Client: The target is a sugar metabolism cluster protein from Halobacteria, possibly just one domain of it.

Its sequence: MPARKLFEDDDEFPEGDRWEALAWDVSKSDKFPEGLKYSFQYLGPADEEILRYDNANDAHGVGRHHRHSRGEVEGIEFEGLRSHIQNFLEEVETIHEQEYA

My starting minibinder, of 83 residues: MVKEMIEEYEKIHGKPLGPKQVLINVRVLIIMALVENVGDGGKRKRINEIMREHKKITQAVNQPDYHVIQILKLLREELRRMQ

The two are predicted to dock like this:
Amino acid sequence: MPARKLFEDDDEFPEGDRWEALAWDVSKSDKFPEGLKYSFQYLGPADEEILRYDNANDAHGVGRHHRHSRGEVEGIEFEGLRSHIQNFLEEVETIHEQEYA
Amino acid sequence: MVKEMIEEYEKIHGKPLGPKQVLINVRVLIIMALVENVGDGGKRKRINEIMREHKKITQAVNQPDYHVIQILKLLREELRRMQ
Repeated sequence: MPARKLFEDDDEFPEGDRWEALAWDVSKSDKFPEGLKYSFQYLGPADEEILRYDNANDAHGVGRHHRHSRGEVEGIEFEGLRSHIQNFLEEVETIHEQEYA
Repeated sequence: MVKEMIEEYEKIHGKPLGPKQVLINVRVLIIMALVENVGDGGKRKRINEIMREHKKITQAVNQPDYHVIQILKLLREELRRMQ
């Protein structure tokens, strides 16, 4: 699959939790109707997955765009890469504040 | 897209936003500048330097609106230089 990395970014909070975000420009297909592949992940200090947004092809049956939270998966709307990144980072900040406020 | 995002942000400059939300908004602008310049290694290198400055400054920023304006000036200048 021809893929071009659009961006890669990450950050770490002083408490040890951290996030990573990547996106690729890919050929449009039934798997990637927007021509985008992405993986946004928020991990706790022990590398536990707290939150993930992705559109990897899998058999979860919830749609092309998924939100994983504490082992539960649900389908989510995709309204473009900008808003998707914004929503993820806002949710990360909310969870971080809840865990360490 | 990034030029429009910068203009929109400057129009709302001075409206009360939480400091964390301001820093998130600027982060997204920098990310989208990378996306808009895929394939341009020189611009991407400069945009990544701006990202690094953003990361360094946000740790204890007491005046996020001022920081935001400085980052936006750097982004606008870098995006313009290759014209």

What is the site like?

Consultant: The target offers strands carrying hydrophobic L6 and F7 and acidic D9, D10 and D11, beside a helical face that includes Q86, L89, E90 and E93. The binder meets them mainly through its first helix. All structures and binding outcomes here are computational predictions, not experimental measurements.

Client: What happens in the first trial, with binder edits L34R and V35P?

Consultant: The variant scores far below the start. Binder L34 originally rests on target F7, and V35 on L6, F7 and L81; afterward, the binder cannot be placed reliably. A charge beside this hydrophobic patch, a proline disturbing the helix, or both may be responsible.

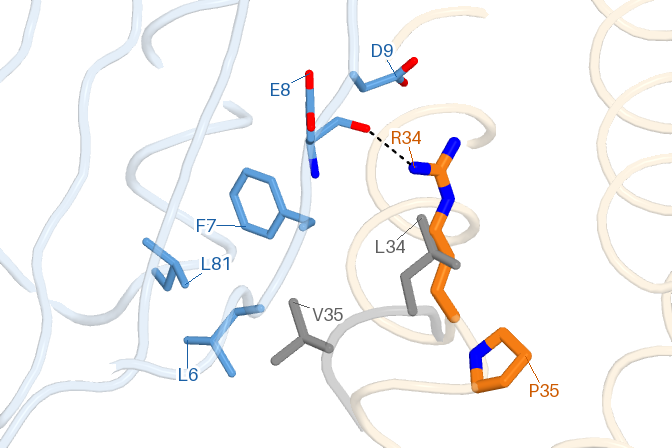
L34R and V35P, old side chains gray and new ones orange, with target L6, F7, E8, D9 and L81 in blue. Only one of the repeated predictions is pictured each time, with dashes for its possible hydrogen bonds; only those that persist from model to model count as bonds in the text.

Client: And I24A, V35A and V38I?

Consultant: Binding is predicted to be much weaker, with no dependable arrangement. The alanines shorten side chains that meet target L89, E90 and E93 and the patch around F7, while isoleucine enlarges a loop residue against target R4 and L6. Lost packing is plausible, but no edit is isolated.

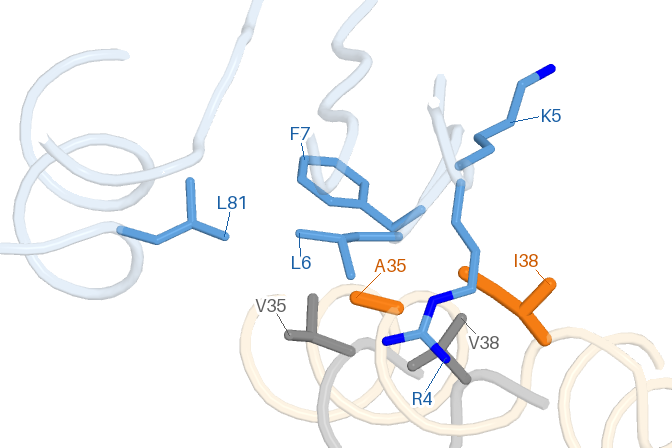
V35A and V38I, overlaid on the earlier pose, with target R4, K5, L6, F7 and L81.

Client: What about R27M with V38G?

Consultant: It scores far below the start. Binder R27 forms salt bridges with target D9 and D11, hydrogen bonds to the D10 backbone and lies against W19. Methionine cannot supply those polar bonds, and glycine removes the loop's side chain, though the new geometry is uncertain.

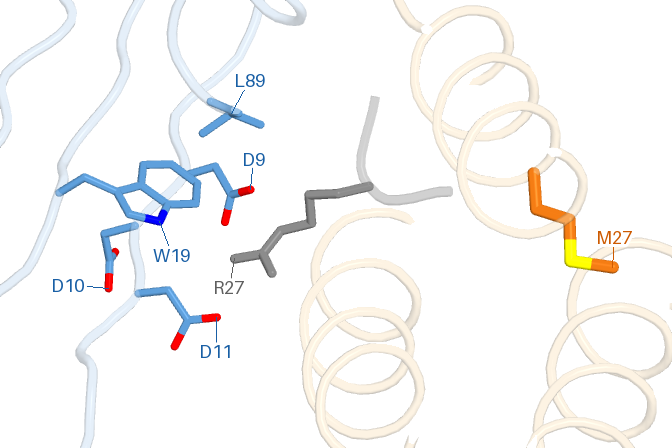
R27M, overlaid on the earlier pose, with target D9, D10, D11, W19 and L89.

Client: R27L with V38A?

Consultant: This is predicted to bind much more weakly, and its placement is unclear. Leucine would put a nonpolar group among the target's aspartates, while alanine offers less surface to target R4 and L6.

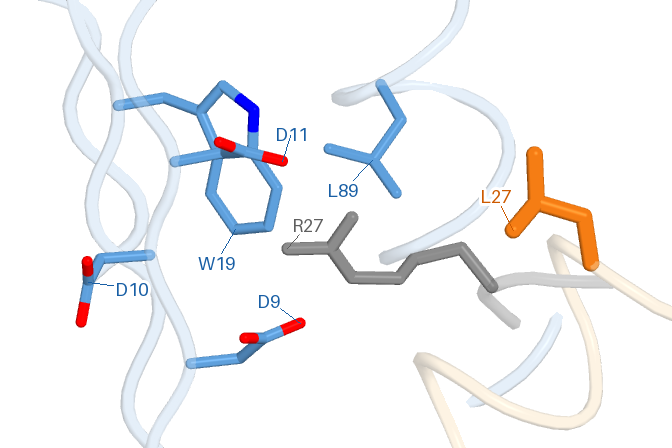
R27L on the earlier pose, beside target D9, D10, D11 and W19.

Client: R27N with V38Y?

Consultant: The pair also scores far below the start, without a trustworthy complex. Asparagine is polar but perhaps too short to replace arginine's bonds, and tyrosine may crowd the loop. Each of these R27 edits comes with a V38 edit, so their effects cannot be separated.

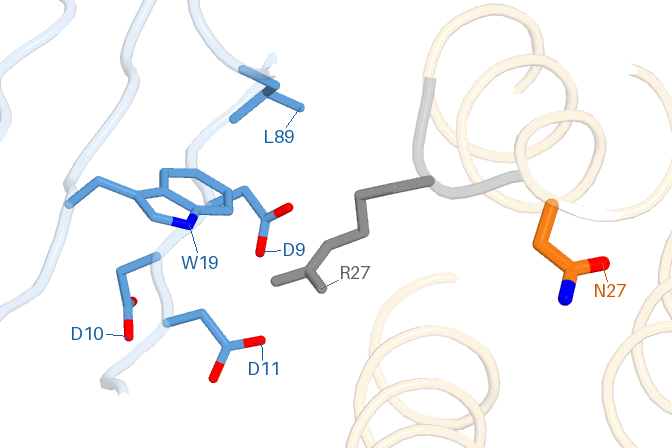
R27N on the earlier pose, beside target D9, D10, D11 and W19.

Client: How do G18E and H67N fare?

Consultant: They score above the start and make the current lead. Neither position steadily touches the target, before or after. Elsewhere, binder R27, V28 and N62 gain packing against target L89, R82 and P14, respectively. Replacing glycine may steady the first helix, but that is an inference.

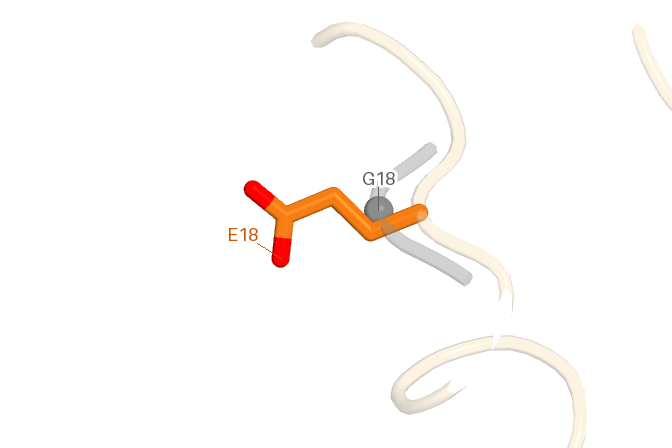
G18E, with no target residue near enough to draw.

Client: On that background, N25L, L29R and M51L?

Consultant: Predicted binding is far weaker than for the current lead, and no reliable fit emerges. Leucine cannot make binder N25's hydrogen bond to target Q86, arginine at 29 could repel target R82, and M51L alters a contact with target D9. Any of these could contribute.

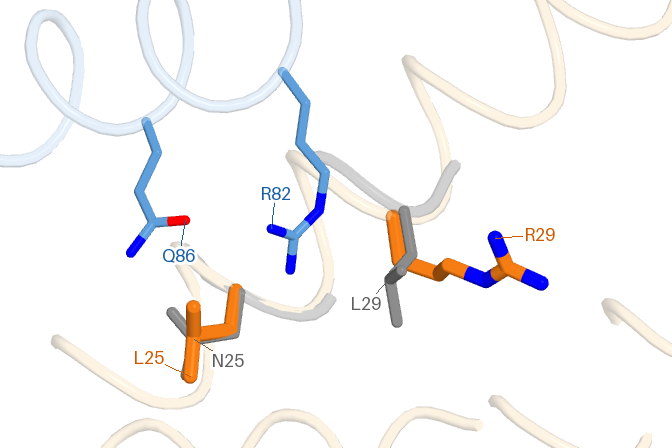
N25L and L29R with target R82 and Q86.

Client: L29V and V35P?

Consultant: This trial scores far below the current lead, leaving the binder's position unresolved. Binder L29 only grazes target R82, whereas V35 sits on the hydrophobic patch. Both variants containing V35P fare badly, which suggests helix distortion without proving it.

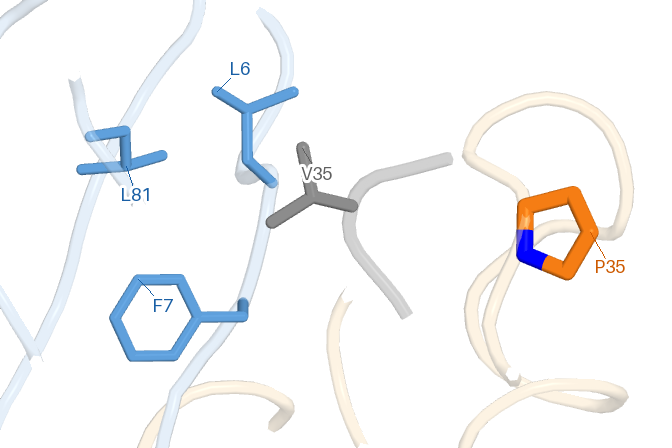
V35P, overlaid on the earlier pose, with target L6, F7 and L81.

Client: I24F and L29K?

Consultant: They are predicted to bind more weakly. Phenylalanine keeps target L89 and E90 but trades E93 for Q86, and lysine brings a positive charge near target R82. Binder K20 loses its packing, and Q21 and N25 their hydrogen bonds, perhaps because bulk and repulsion shift the helix.

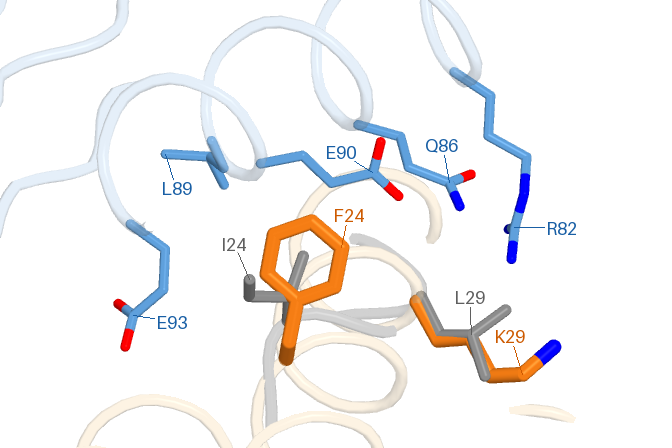
I24F and L29K with target R82, Q86, L89, E90 and E93.

Client: I24L and N25F?

Consultant: The design scores below the current lead. Leucine no longer reaches target E93, and phenylalanine replaces the hydrogen bond to Q86 with simple packing. Binder K20's salt bridge to target E93 and Q21's hydrogen bond to E90 disappear too.

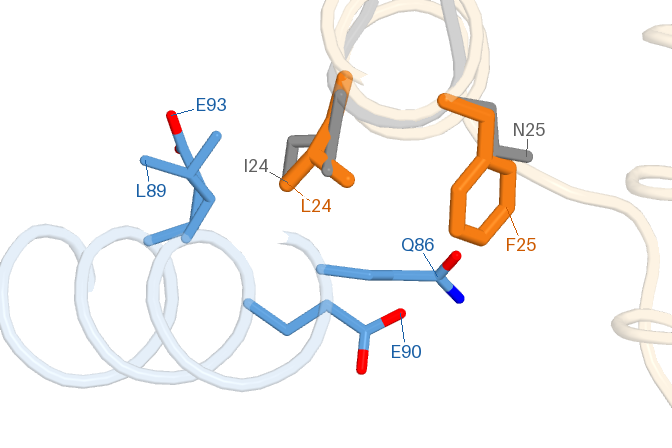
I24L and N25F with target Q86, L89, E90 and E93.

Client: What about P19I, V26I and P64V?

Consultant: This variant is predicted to bind more tightly and becomes the current lead. None of these positions holds a steady target contact, so removing helical prolines may help indirectly. Binder L17 now meets target E97, V28 meets I85, and Q59 hydrogen bonds to D11, although L34 leaves F7.

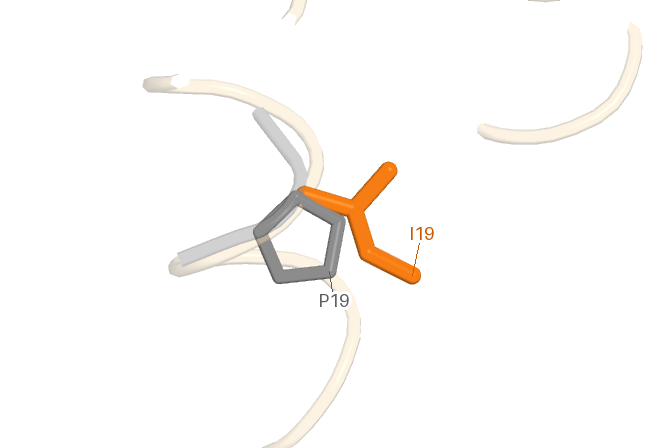
P19I, with no target residue near enough to draw.

Client: Then P16L and T58V?

Consultant: They score above the current lead, and both are carried forward. Binder position 16 still has no steady contact, and 58 only brushes target D11 either way. Binder H13 gains a hydrogen bond to target E97, Q21 packs against E90 and I69 against A101, while R27 and V28 shed some packing. Again the benefit looks indirect.

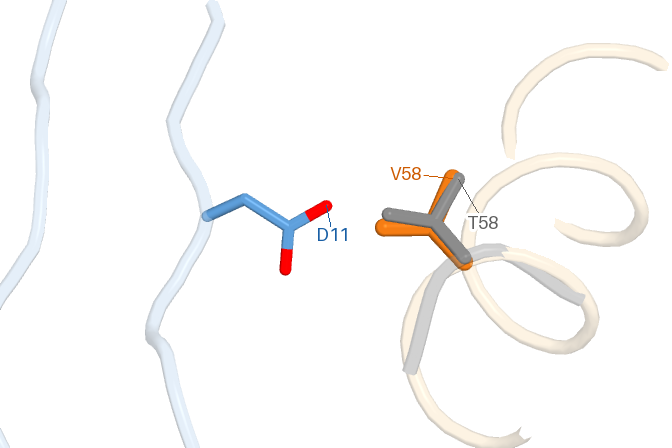
T58V with target D11.

Client: H13Y and I69L?

Consultant: They score level with the current lead and are not kept. Tyrosine gives up the hydrogen bond to target E97 and merely skims it, while leucine preserves the contact with A101. That hydrogen bond appears dispensable.

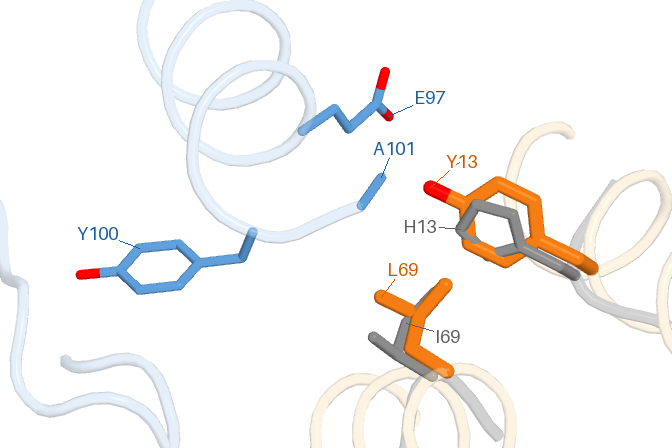
I69L and H13Y with target E97, Y100 and A101.

Client: L17M, N25P and N48Q?

Consultant: Predicted binding is about unchanged, so the current lead stays. Methionine only grazes target E97, proline loses the hydrogen bond to Q86, and binder position 48 remains without a steady partner. The contacts do not explain why these losses and a helical proline are tolerated.

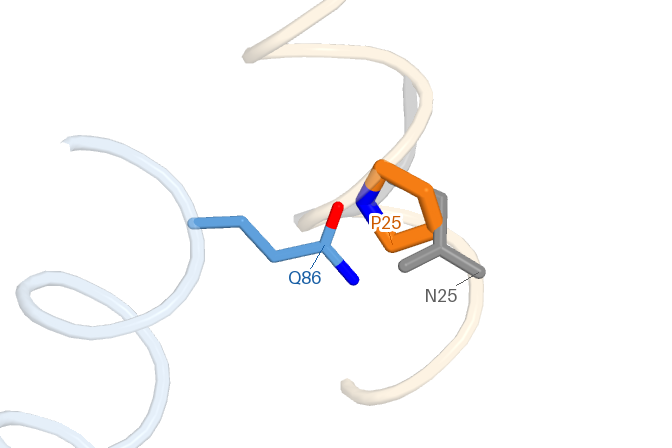
N25P with target Q86.

Client: R27Y and R44L?

Consultant: The pair scores about the same and is not adopted. Tyrosine loses the salt bridges but hydrogen bonds to target D9 and lies against W19 and L89. Leucine drops the bond to the target's L6 backbone. Tyrosine may combine reach and polarity in a way methionine, leucine and asparagine cannot, though those variants have an earlier background and also alter V38.

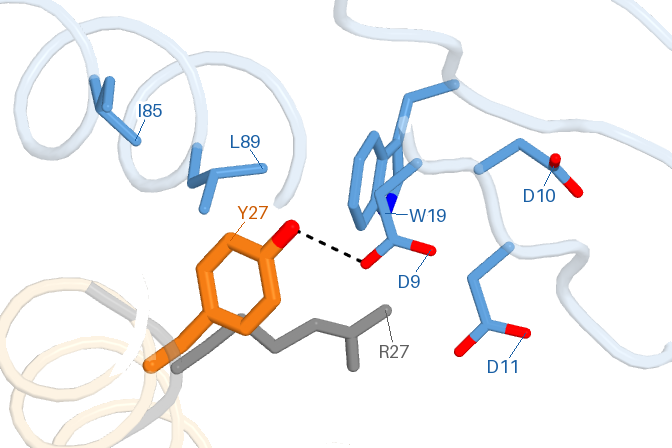
R27Y with target D9, D10, D11, W19, I85 and L89.

Client: V28A, V35K and Q59M?

Consultant: Expected binding hardly moves, and the current lead stands. Alanine still touches target Q86, and methionine loses only a faint contact with D11. Lysine keeps target L6 and L81, presumably through its hydrocarbon stem, but loses F7.

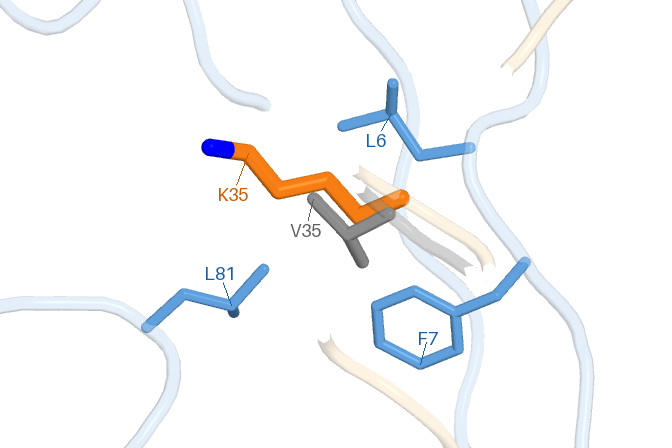
V35K with target L6, F7 and L81.

Client: M32I, V35A and I69L?

Consultant: They score on a par with the current lead and are set aside. Isoleucine retains target L81 and R82, and leucine retains A101. Alanine scarcely reaches the hydrophobic patch, so full packing at binder position 35 seems unnecessary in this background.

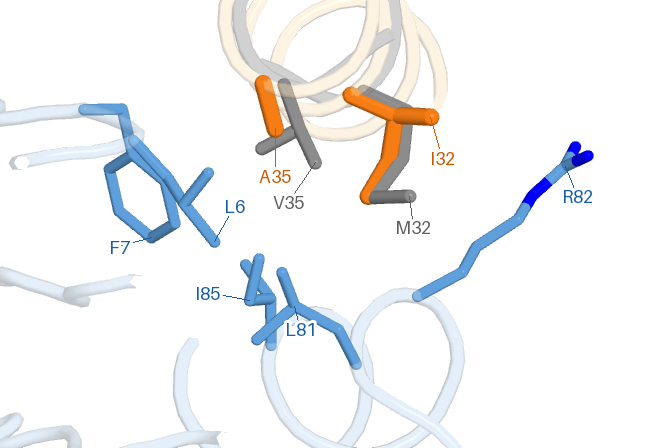
M32I and V35A with target L6, F7, L81, R82 and I85.

Client: I24L and M51Y?

Consultant: Modeled binding is similar, so neither is kept. Leucine holds target L89 and E90 but loses E93. Tyrosine adds a hydrogen bond to target D9, while binder K55 moves its salt bridge from D9 to D10. Tolerating I24L here casts suspicion on N25F in the earlier pair, although the backgrounds differ.

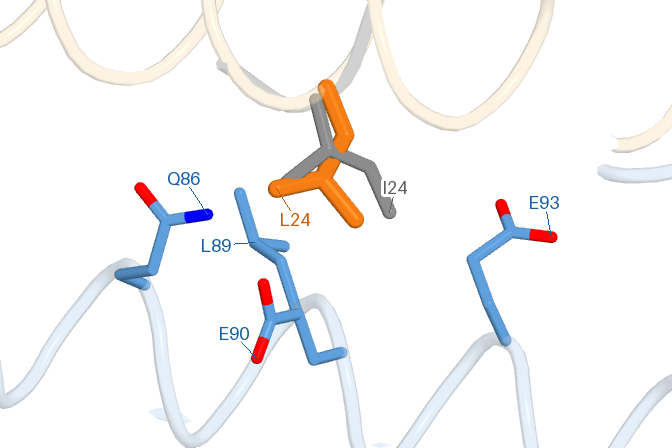
I24L with target Q86, L89, E90 and E93.

Client: Q21E and V35T?

Consultant: This trial scores about even, leaving the current lead in place. Glutamate loses the hydrogen bond and packing with target E90, possibly through charge repulsion, and threonine keeps only target L6. Together these losses cost little.

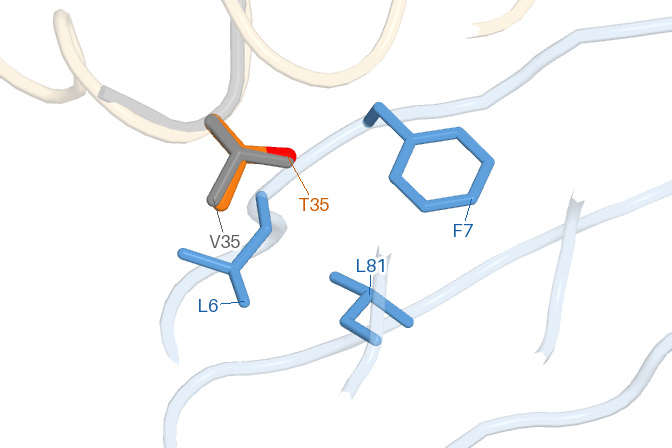
V35T with target L6, F7 and L81.

Client: Which design is best overall?

Consultant: The one carrying G18E, H67N, P19I, V26I, P64V, P16L and T58V. It scores far above the start, with a confidently predicted interface.

Its sequence: MVKEMIEEYEKIHGKLLEIKQVLINIRVLIIMALVENVGDGGKRKRINEIMREHKKIVQAVNQVDYNVIQILKLLREELRRMQ

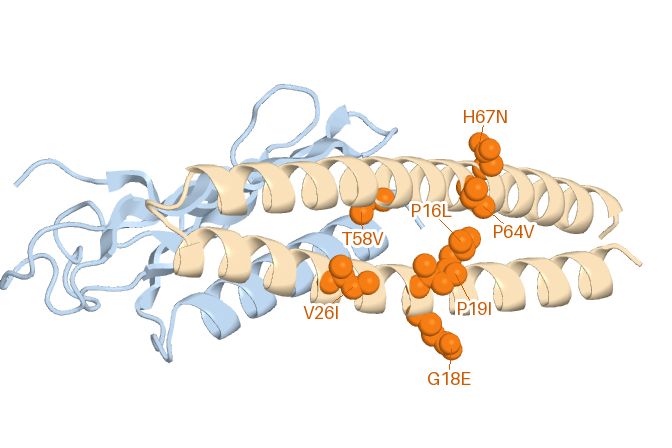
The final complex, target pale blue and binder pale orange, with side chains that differ from the start as orange spheres.

Client: So what does this target want from a binder?

Consultant: The predictions favor a hydrophobic stripe of binder I24, V28, I31, M32, L34 and V35, running from the target's helical face to L6 and F7, with V38 continuing it in the loop. For the target's D9 to D11 stretch, they favor long hydrogen bond donors: binder K55 and R27, with tyrosine tolerated at 27. Binder H13, K20, Q21 and N25 add polar contacts that seem more negotiable.

Every gain comes from grouped edits at positions with little or no target contact, and each group replaces a helical glycine or proline. The predictions therefore favor preserving the binding face while apparently firming up the helices that carry it. They disfavor combinations with proline at 35, positive charge at 29 near target R82, phenylalanine at 24 or 25, or binder R27 and V38 replaced together.